# Tuning a nanobody against a winged helix-turn-helix regulator

The surface this nanobody covers combines helical faces, a loop with acidic residues and a proline-containing tail. It belongs to a winged helix-turn-helix transcriptional regulator from Pseudomonadota. All structures and outcomes here are model predictions, and experiments might show otherwise.

Target sequence: MKAIAHPLRLKILCVLGEDQVSVQEIVEAVGTSQSNISQHLAILRDKGILSARKDANRVFYRVSDRRTLRLILLMREVFCGIPAPT

Starting nanobody: QVQLVESGGGLVQAGGSLRLSCAASGNPIAYFSMGWFRQAPGKEREIVGAIKRIGSSTYYADSVRGRVTISRDYAQNTVYLQMNSLKPEDTAVYYCAAMVSWSGGGELREDEVHFWGQGTQVTVSS

Predicted complex (target, then binder):
Amino acid sequence: MKAIAHPLRLKILCVLGEDQVSVQEIVEAVGTSQSNISQHLAILRDKGILSARKDANRVFYRVSDRRTLRLILLMREVFCGIPAPT
Amino acid sequence: QVQLVESGGGLVQAGGSLRLSCAASGNPIAYFSMGWFRQAPGKEREIVGAIKRIGSSTYYADSVRGRVTISRDYAQNTVYLQMNSLKPEDTAVYYCAAMVSWSGGGELREDEVHFWGQGTQVTVSS
């Protein structure tokens, strides 16, 4: 729970949702430095919340598994005001 | 809940251009795929185009392809519709739309929209 209580990490999770998103796209959507974003992404990966995949010269992140995704989608509804998918 | 307010509509001569804006509040636009719909008098509301929540994937209806561009500014929390080479048949109320899930590869349907703006009138005179 502490890993997702941080305001910037919560915003990253709300941006990711069900998608696989590159580091650059997360930086653009969240609006802070790439180094700051990468540090928080590494924390979320190390906690098993996100997984990373390299494709050519880009790194993509996604929520690591279906169970974790269900938790994240609920959190997005509660804390980010994003309706659950129907 | 996200609130959407359109602006930039008005009267324009055929062949002219307009840029519509959709200012969002309550939530960042990075949380939603965004789109534009329009409704002409006596017709059903139809998709104009959409942009995927993250990335640059867009969809445009055939009736406007090549004449419109959707863009956004995350910092201003605003989505834009640039319309060029306007025709009288483009006359309609234009609505901003937000949805939680859209694949980004196909037509966005009206029943997938979660939040609507109030609309802005565009009138194209001949």

Numbering runs sequentially along each chain and follows no antibody scheme. Mutations are always in the nanobody, and target residues are identified as such. Each candidate is built from, and compared with, the parent: the best design so far.

## Candidate 1

Problem: Should I prioritize Y31->R + R53->K + I54->P when choosing binders to make?

Solution: No, predicted binding falls sharply. In the parent, Y31 of CDR1 rests on target C14, V15, C80 and I82. In CDR2, R53 hydrogen-bonds to the backbone of target V15 and L16 and forms a salt bridge with target D19, while I54 lies against target V15, V21 and E25. The candidate has no reliable pose, so the cause is unclear.

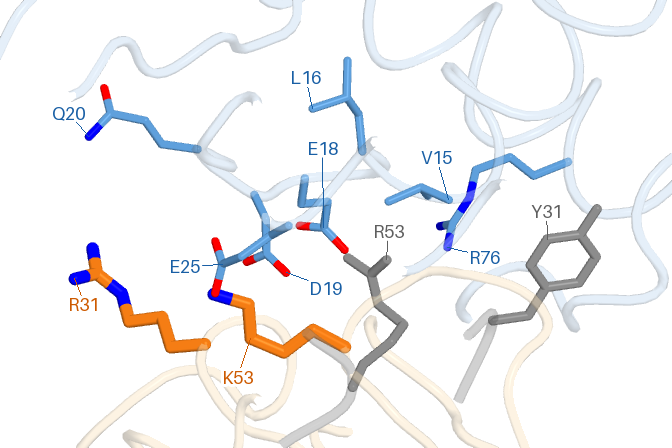
R53->K and Y31->R near target V15, D19 and R76, with old side chains gray, new ones orange and target residues blue. These views use one predicted model apiece and draw its polar contacts as dashes; a bond that most other predictions lack is treated as absent in the text.

## Candidate 2

Problem: What is the binding outcome of Y31->W + R53->W + V100->F?

Solution: A large predicted reduction. V100 of CDR3 originally leans on target I82 and P83. Every replacement is bulkier and may crowd the interface, but the model finds no convincing placement to confirm this.

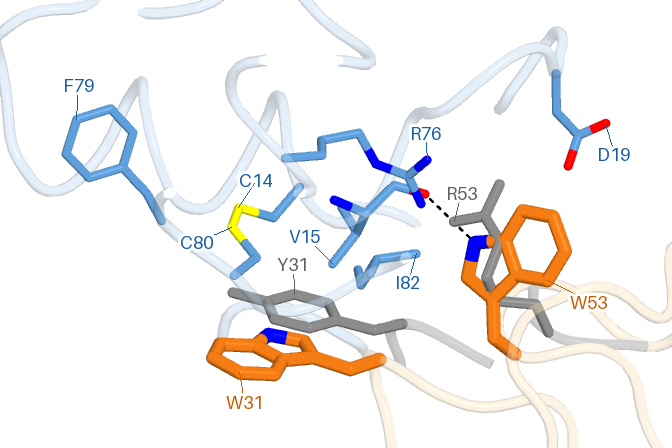
R53->W and Y31->W beside target C14, V15, D19 and I82.

## Candidate 3

Problem: Does N27->T + Y31->I + F32->L, all in CDR1, strengthen the hold on the target?

Solution: No, modelled binding gets weaker. T27 touches target C80 and I82 but lacks the hydrogen bond N27 made to the target's C80 backbone. I31 keeps target C14 and I82 and bonds through its backbone to target R76, yet loses target V15 and C80. L32 settles on target I82, where F32 only grazed the tail. The gains apparently do not repay the losses.

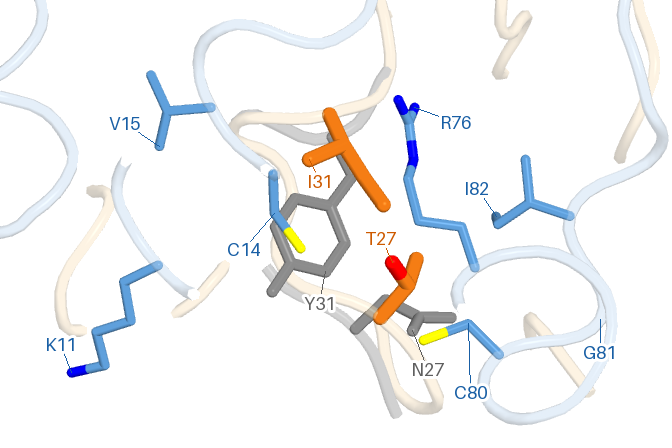
Y31->I and N27->T among target C14, R76, C80 and I82.

## Candidate 4

Problem: I'm curious whether Y31->R + R53->K leaves the target bound more firmly than the parent does.

Solution: No, much less firmly in the prediction. The pose is again uncertain, so candidate 1's proline is not needed for such a drop. Arginine at 31 plausibly brings charge onto a nonpolar patch, though the lysine may also contribute.

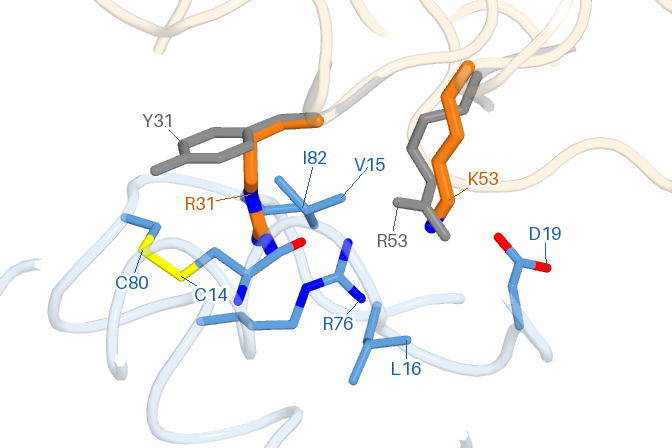
Y31->R and R53->K, laid onto the parent's pose, near target C14, V15, D19 and R76.

## Candidate 5

Problem: Should I prioritize R53->N + H114->Y?

Solution: Yes, predicted binding rises. R53 paired with target D19 but also sat near the positive target R76. Neutral N53 avoids that repulsion and keeps the hydrogen bond to the target's V15 backbone, while nanobody K52 takes over the salt bridge. I54 also reaches target A29.

In CDR3, Y114 stays on target P83 and adds hydrogen bonds to the backbone of target A84 and T86. Either mutation could drive the gain, and both enter the new parent.

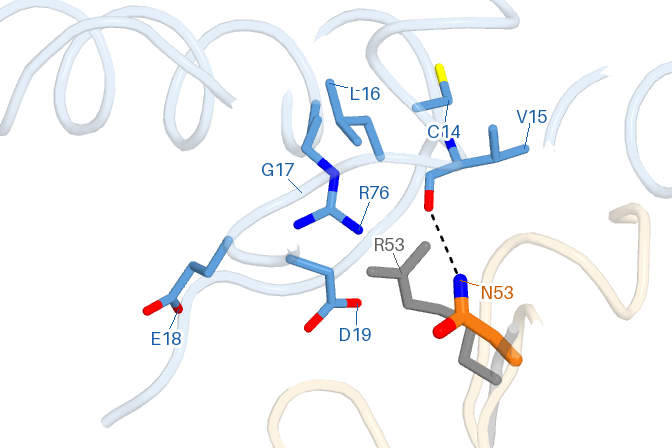
R53->N beside target V15, D19 and R76.

## Candidate 6

Problem: What is the binding outcome of Y31->E + I54->L?

Solution: A steep computed reduction. E31 still touches target C14 and I82 but gives up target V15 and C80. L54 retains target V15 and V21 while leaving target E25 and A29. Replacing an aromatic ring with a carboxylate on a nonpolar patch is probably costly, although it is not tested alone.

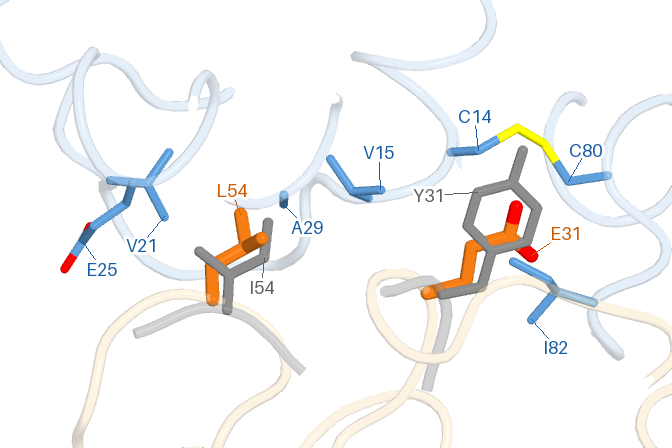
Y31->E and I54->L with target C14, V15, V21 and I82.

## Candidate 7

Problem: Does Y31->S + I54->V strengthen the hold on the target?

Solution: No, predicted binding gets far weaker. Both side chains shrink, which may uncover the nonpolar surface around target V15 that they shared. With no dependable pose, this remains an inference.

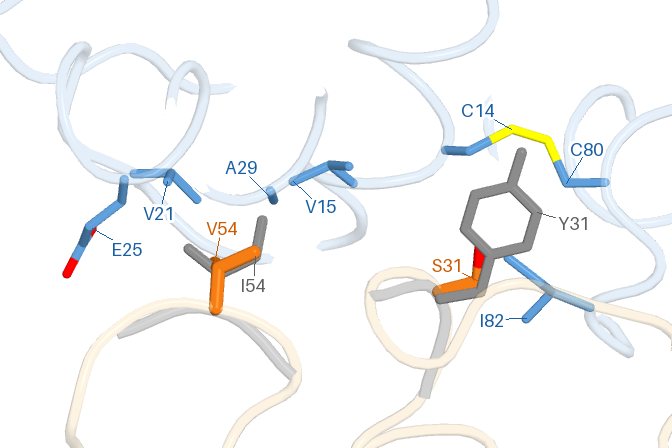
I54->V and Y31->S near target C14, V15, V21 and C80.

## Candidate 8

Problem: I'd appreciate your insight: does I54->L + V100->S + Y114->N leave the target bound more firmly than the parent does?

Solution: Yes, more firmly, according to the model. S100 gives up valine's contact with target I82 but stays on target P83 and hydrogen-bonds to its backbone. N114 also rests on that proline, without tyrosine's hydrogen bonds. L54 covers target V15 and V21, as in candidate 6, which points toward Y31->E as the trouble there.

The serine's bond may explain the gain, but no mutation is isolated. All three carry forward into the new parent.

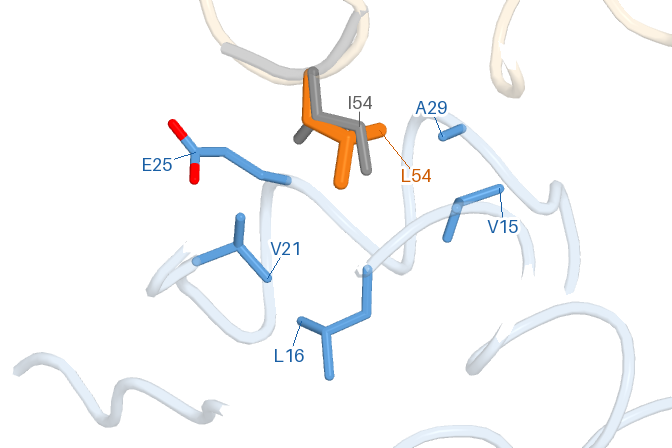
I54->L among target V15, V21, E25 and A29.

## Candidate 9

Problem: Should I prioritize N27->F + N53->V + F115->T?

Solution: No, expected binding falls a long way, and no trustworthy pose emerges. The new side chains at 27 and 53 cannot make the asparagines' hydrogen bonds to the backbone of target C80 and V15. Threonine also removes the CDR3 ring that lay on target P83. Any of these could matter.

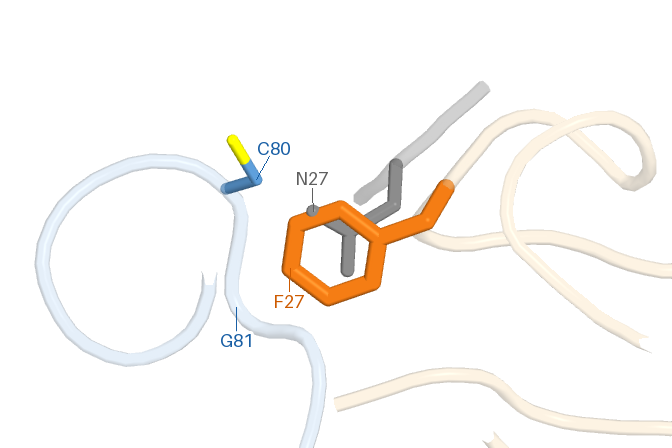
N27->F next to target C80 and G81.

## Candidate 10

Problem: What is the binding outcome of S100->Y + N114->E?

Solution: A large modelled reduction. Y100 lies on target I82 and P83 but lacks serine's backbone bond, and E114 makes no lasting contact. Elsewhere, N27 loses its bond to target C80, F32 leaves target I82 and F115 leaves target P83. These CDR3 changes seem to unsettle the wider grip on the tail.

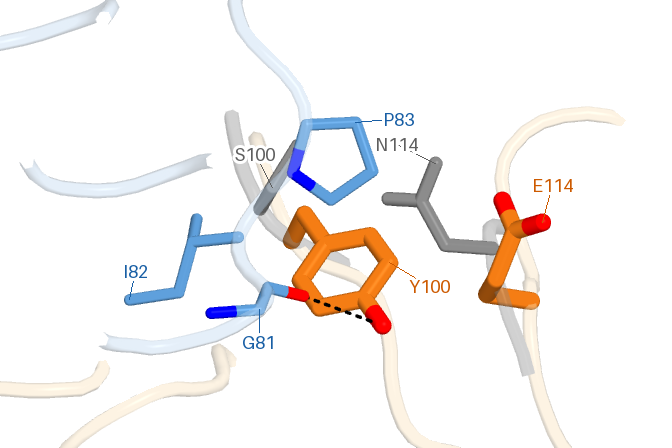
S100->Y and N114->E by target G81, I82 and P83.

## Candidate 11

Problem: Does F32->S + K52->S strengthen the hold on the target?

Solution: No, computed binding gets much weaker. In the parent, F32 rests on target I82 and K52 pairs with target D19. Serine offers neither a broad nonpolar face nor a charge, but the pose is too uncertain to show which loss matters more.

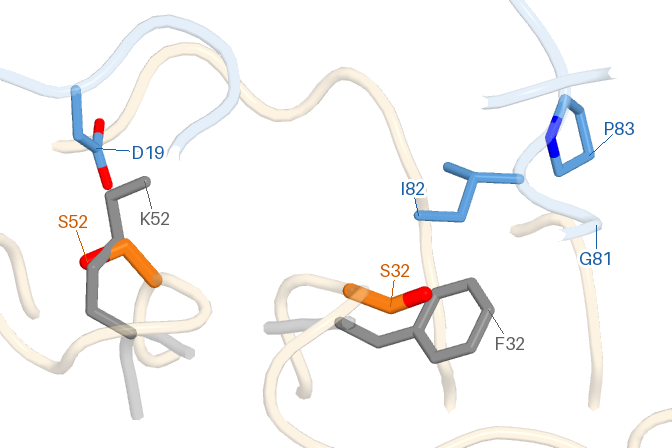
F32->S and K52->S near target D19 and I82.

## Candidate 12

Problem: I'm curious whether F32->Y + L54->E leaves the target bound more firmly than the parent does.

Solution: No, it is predicted to bind far less firmly. Y32 keeps the contact with target I82. E54 leaves target V15 and V21 for target Q20, bringing its negative charge near target D19. Lost packing and repulsion probably outweigh the new hydrogen bonds from the Y31 backbone to target R76 and from nanobody S101 to target E18.

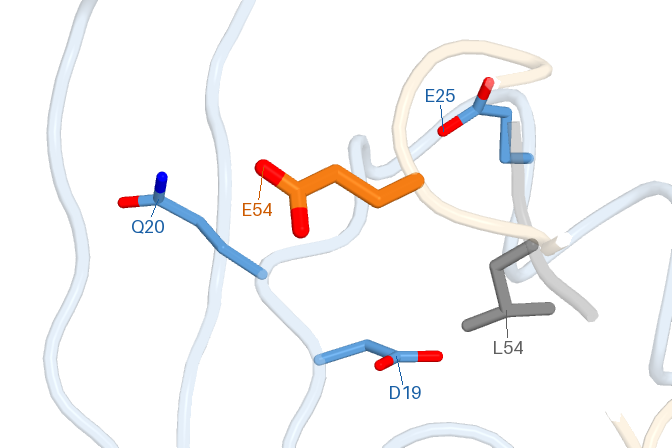
L54->E near target D19, Q20 and E25, with the parent laid onto the new pose.

## Candidate 13

Problem: Should I prioritize K52->N + N53->K?

Solution: No, predicted binding drops steeply. N52 has no stable contact, and the salt bridge with target D19 passes to K53. Like the original arginine, K53 bonds to the backbone of target V15 and L16 but approaches target R76. L54 also shifts from target V15 toward target E25. The positive charge seems better placed at 52.

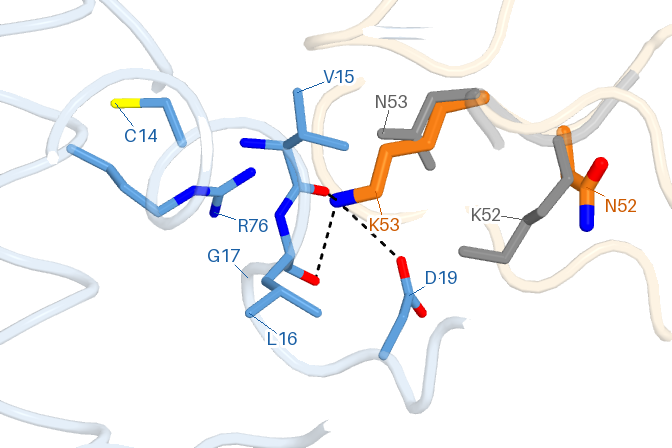
N53->K and K52->N around target V15, D19 and R76.

## Candidate 14

Problem: What is the binding outcome of F32->Y + N53->S + N114->L?

Solution: A large predicted reduction. Y32 and L114 keep their contacts with target I82 and P83, respectively. The shorter S53, however, only brushes target V15 and loses the hydrogen bond. S100 also lets go of target P83, and a new bond from N27 to the target's G81 backbone apparently cannot compensate.

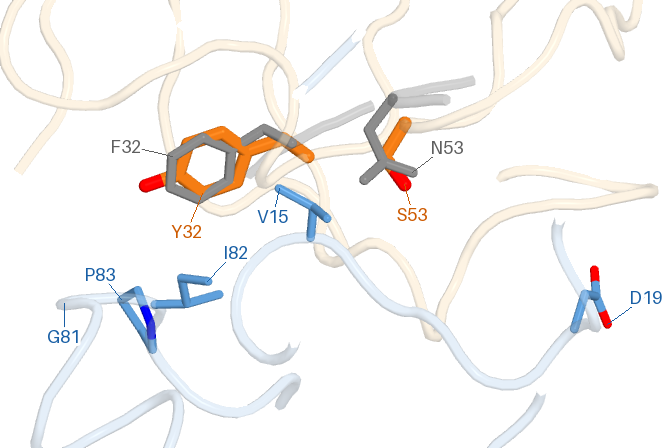
F32->Y and N53->S with target V15, I82 and P83.

## Candidate 15

Problem: Does N53->L + L54->Y + F115->W strengthen the hold on the target?

Solution: No, modelled binding gets far weaker. Leucine lacks the amide that suits the target's V15 backbone, and the larger rings may fit poorly over target V15 and V21 or target P83. No reliable pose is available to test these ideas.

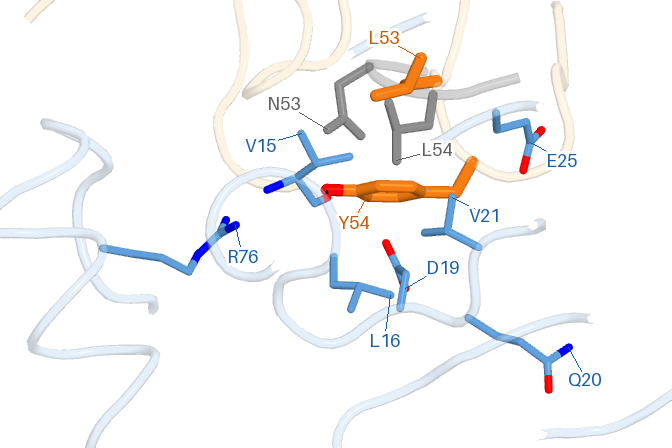
L54->Y and N53->L near target V15, D19 and V21.

## Candidate 16

Problem: I'd value your view: does L54->N + S100->H + S101->R leave the target bound more firmly than the parent does?

Solution: No, much less firmly in the model. Polar N54 keeps target V21 but loses target V15, and H100 touches target P83 without serine's bond.

Where S101 hardly met the target, R101 pairs with target E18, bonds to the target's P83 backbone and lies on target P85, but it also nears target R76. Meanwhile F32, N114 and F115 lose their packing on the tail, which probably offsets those gains.

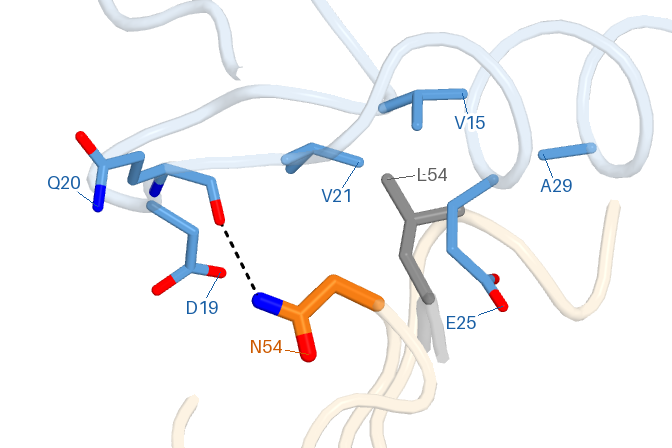
L54->N among target V15, V21 and E25.

## Candidate 17

Problem: Should I prioritize N53->M + G55->H?

Solution: No, predicted binding falls sharply. M53 loses the backbone hydrogen bond and only skims target V15, L16 and R76. Like the glycine before it, H55 scarcely meets the target, grazing target D19, Q20 and E25. The missing bond is a plausible cause, though replacing glycine may also strain CDR2.

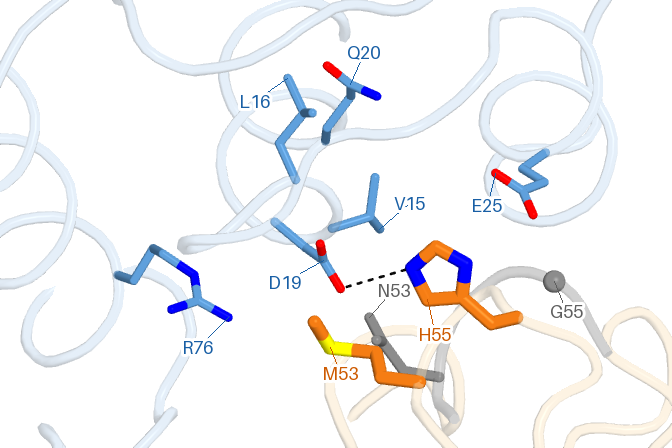
G55->H and N53->M near target V15, D19, E25 and R76.

## What this target wants

The best design is candidate 8, which differs from the start by R53->N + I54->L + V100->S + H114->N. Its predicted binding is far better than the start's, and its interface is modelled with confidence.

Final nanobody: QVQLVESGGGLVQAGGSLRLSCAASGNPIAYFSMGWFRQAPGKEREIVGAIKNLGSSTYYADSVRGRVTISRDYAQNTVYLQMNSLKPEDTAVYYCAAMSSWSGGGELREDEVNFWGQGTQVTVSS

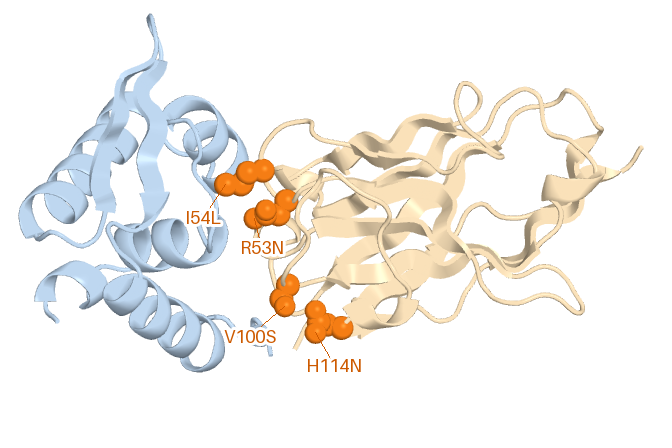
The whole final complex, with the target pale blue, the nanobody pale orange and side chains that differ from the start as orange spheres.

The predictions favor nonpolar cover at the center: tyrosine at 31 over target C14, V15, C80 and I82, phenylalanine at 32 on target I82, and leucine or isoleucine at 54 over target V15 and V21. Framework Y74 rests on target E28 and A29, but is never varied.

Around this core, they favor compact hydrogen-bonding side chains that meet the target's backbone: N27 at target C80, N53 at target V15 and S100 at target P83. N114 and F115 also rest on that proline, and K52 supplies the positive partner for target D19.

Since every candidate combines mutations, the warnings for individual positions are inferences. The predictions argue against replacing Y31, putting an acid at 54 near target D19, placing positive charge at 53 or 101 near target R76, and trading the backbone-bonding residues for bulky or nonpolar ones.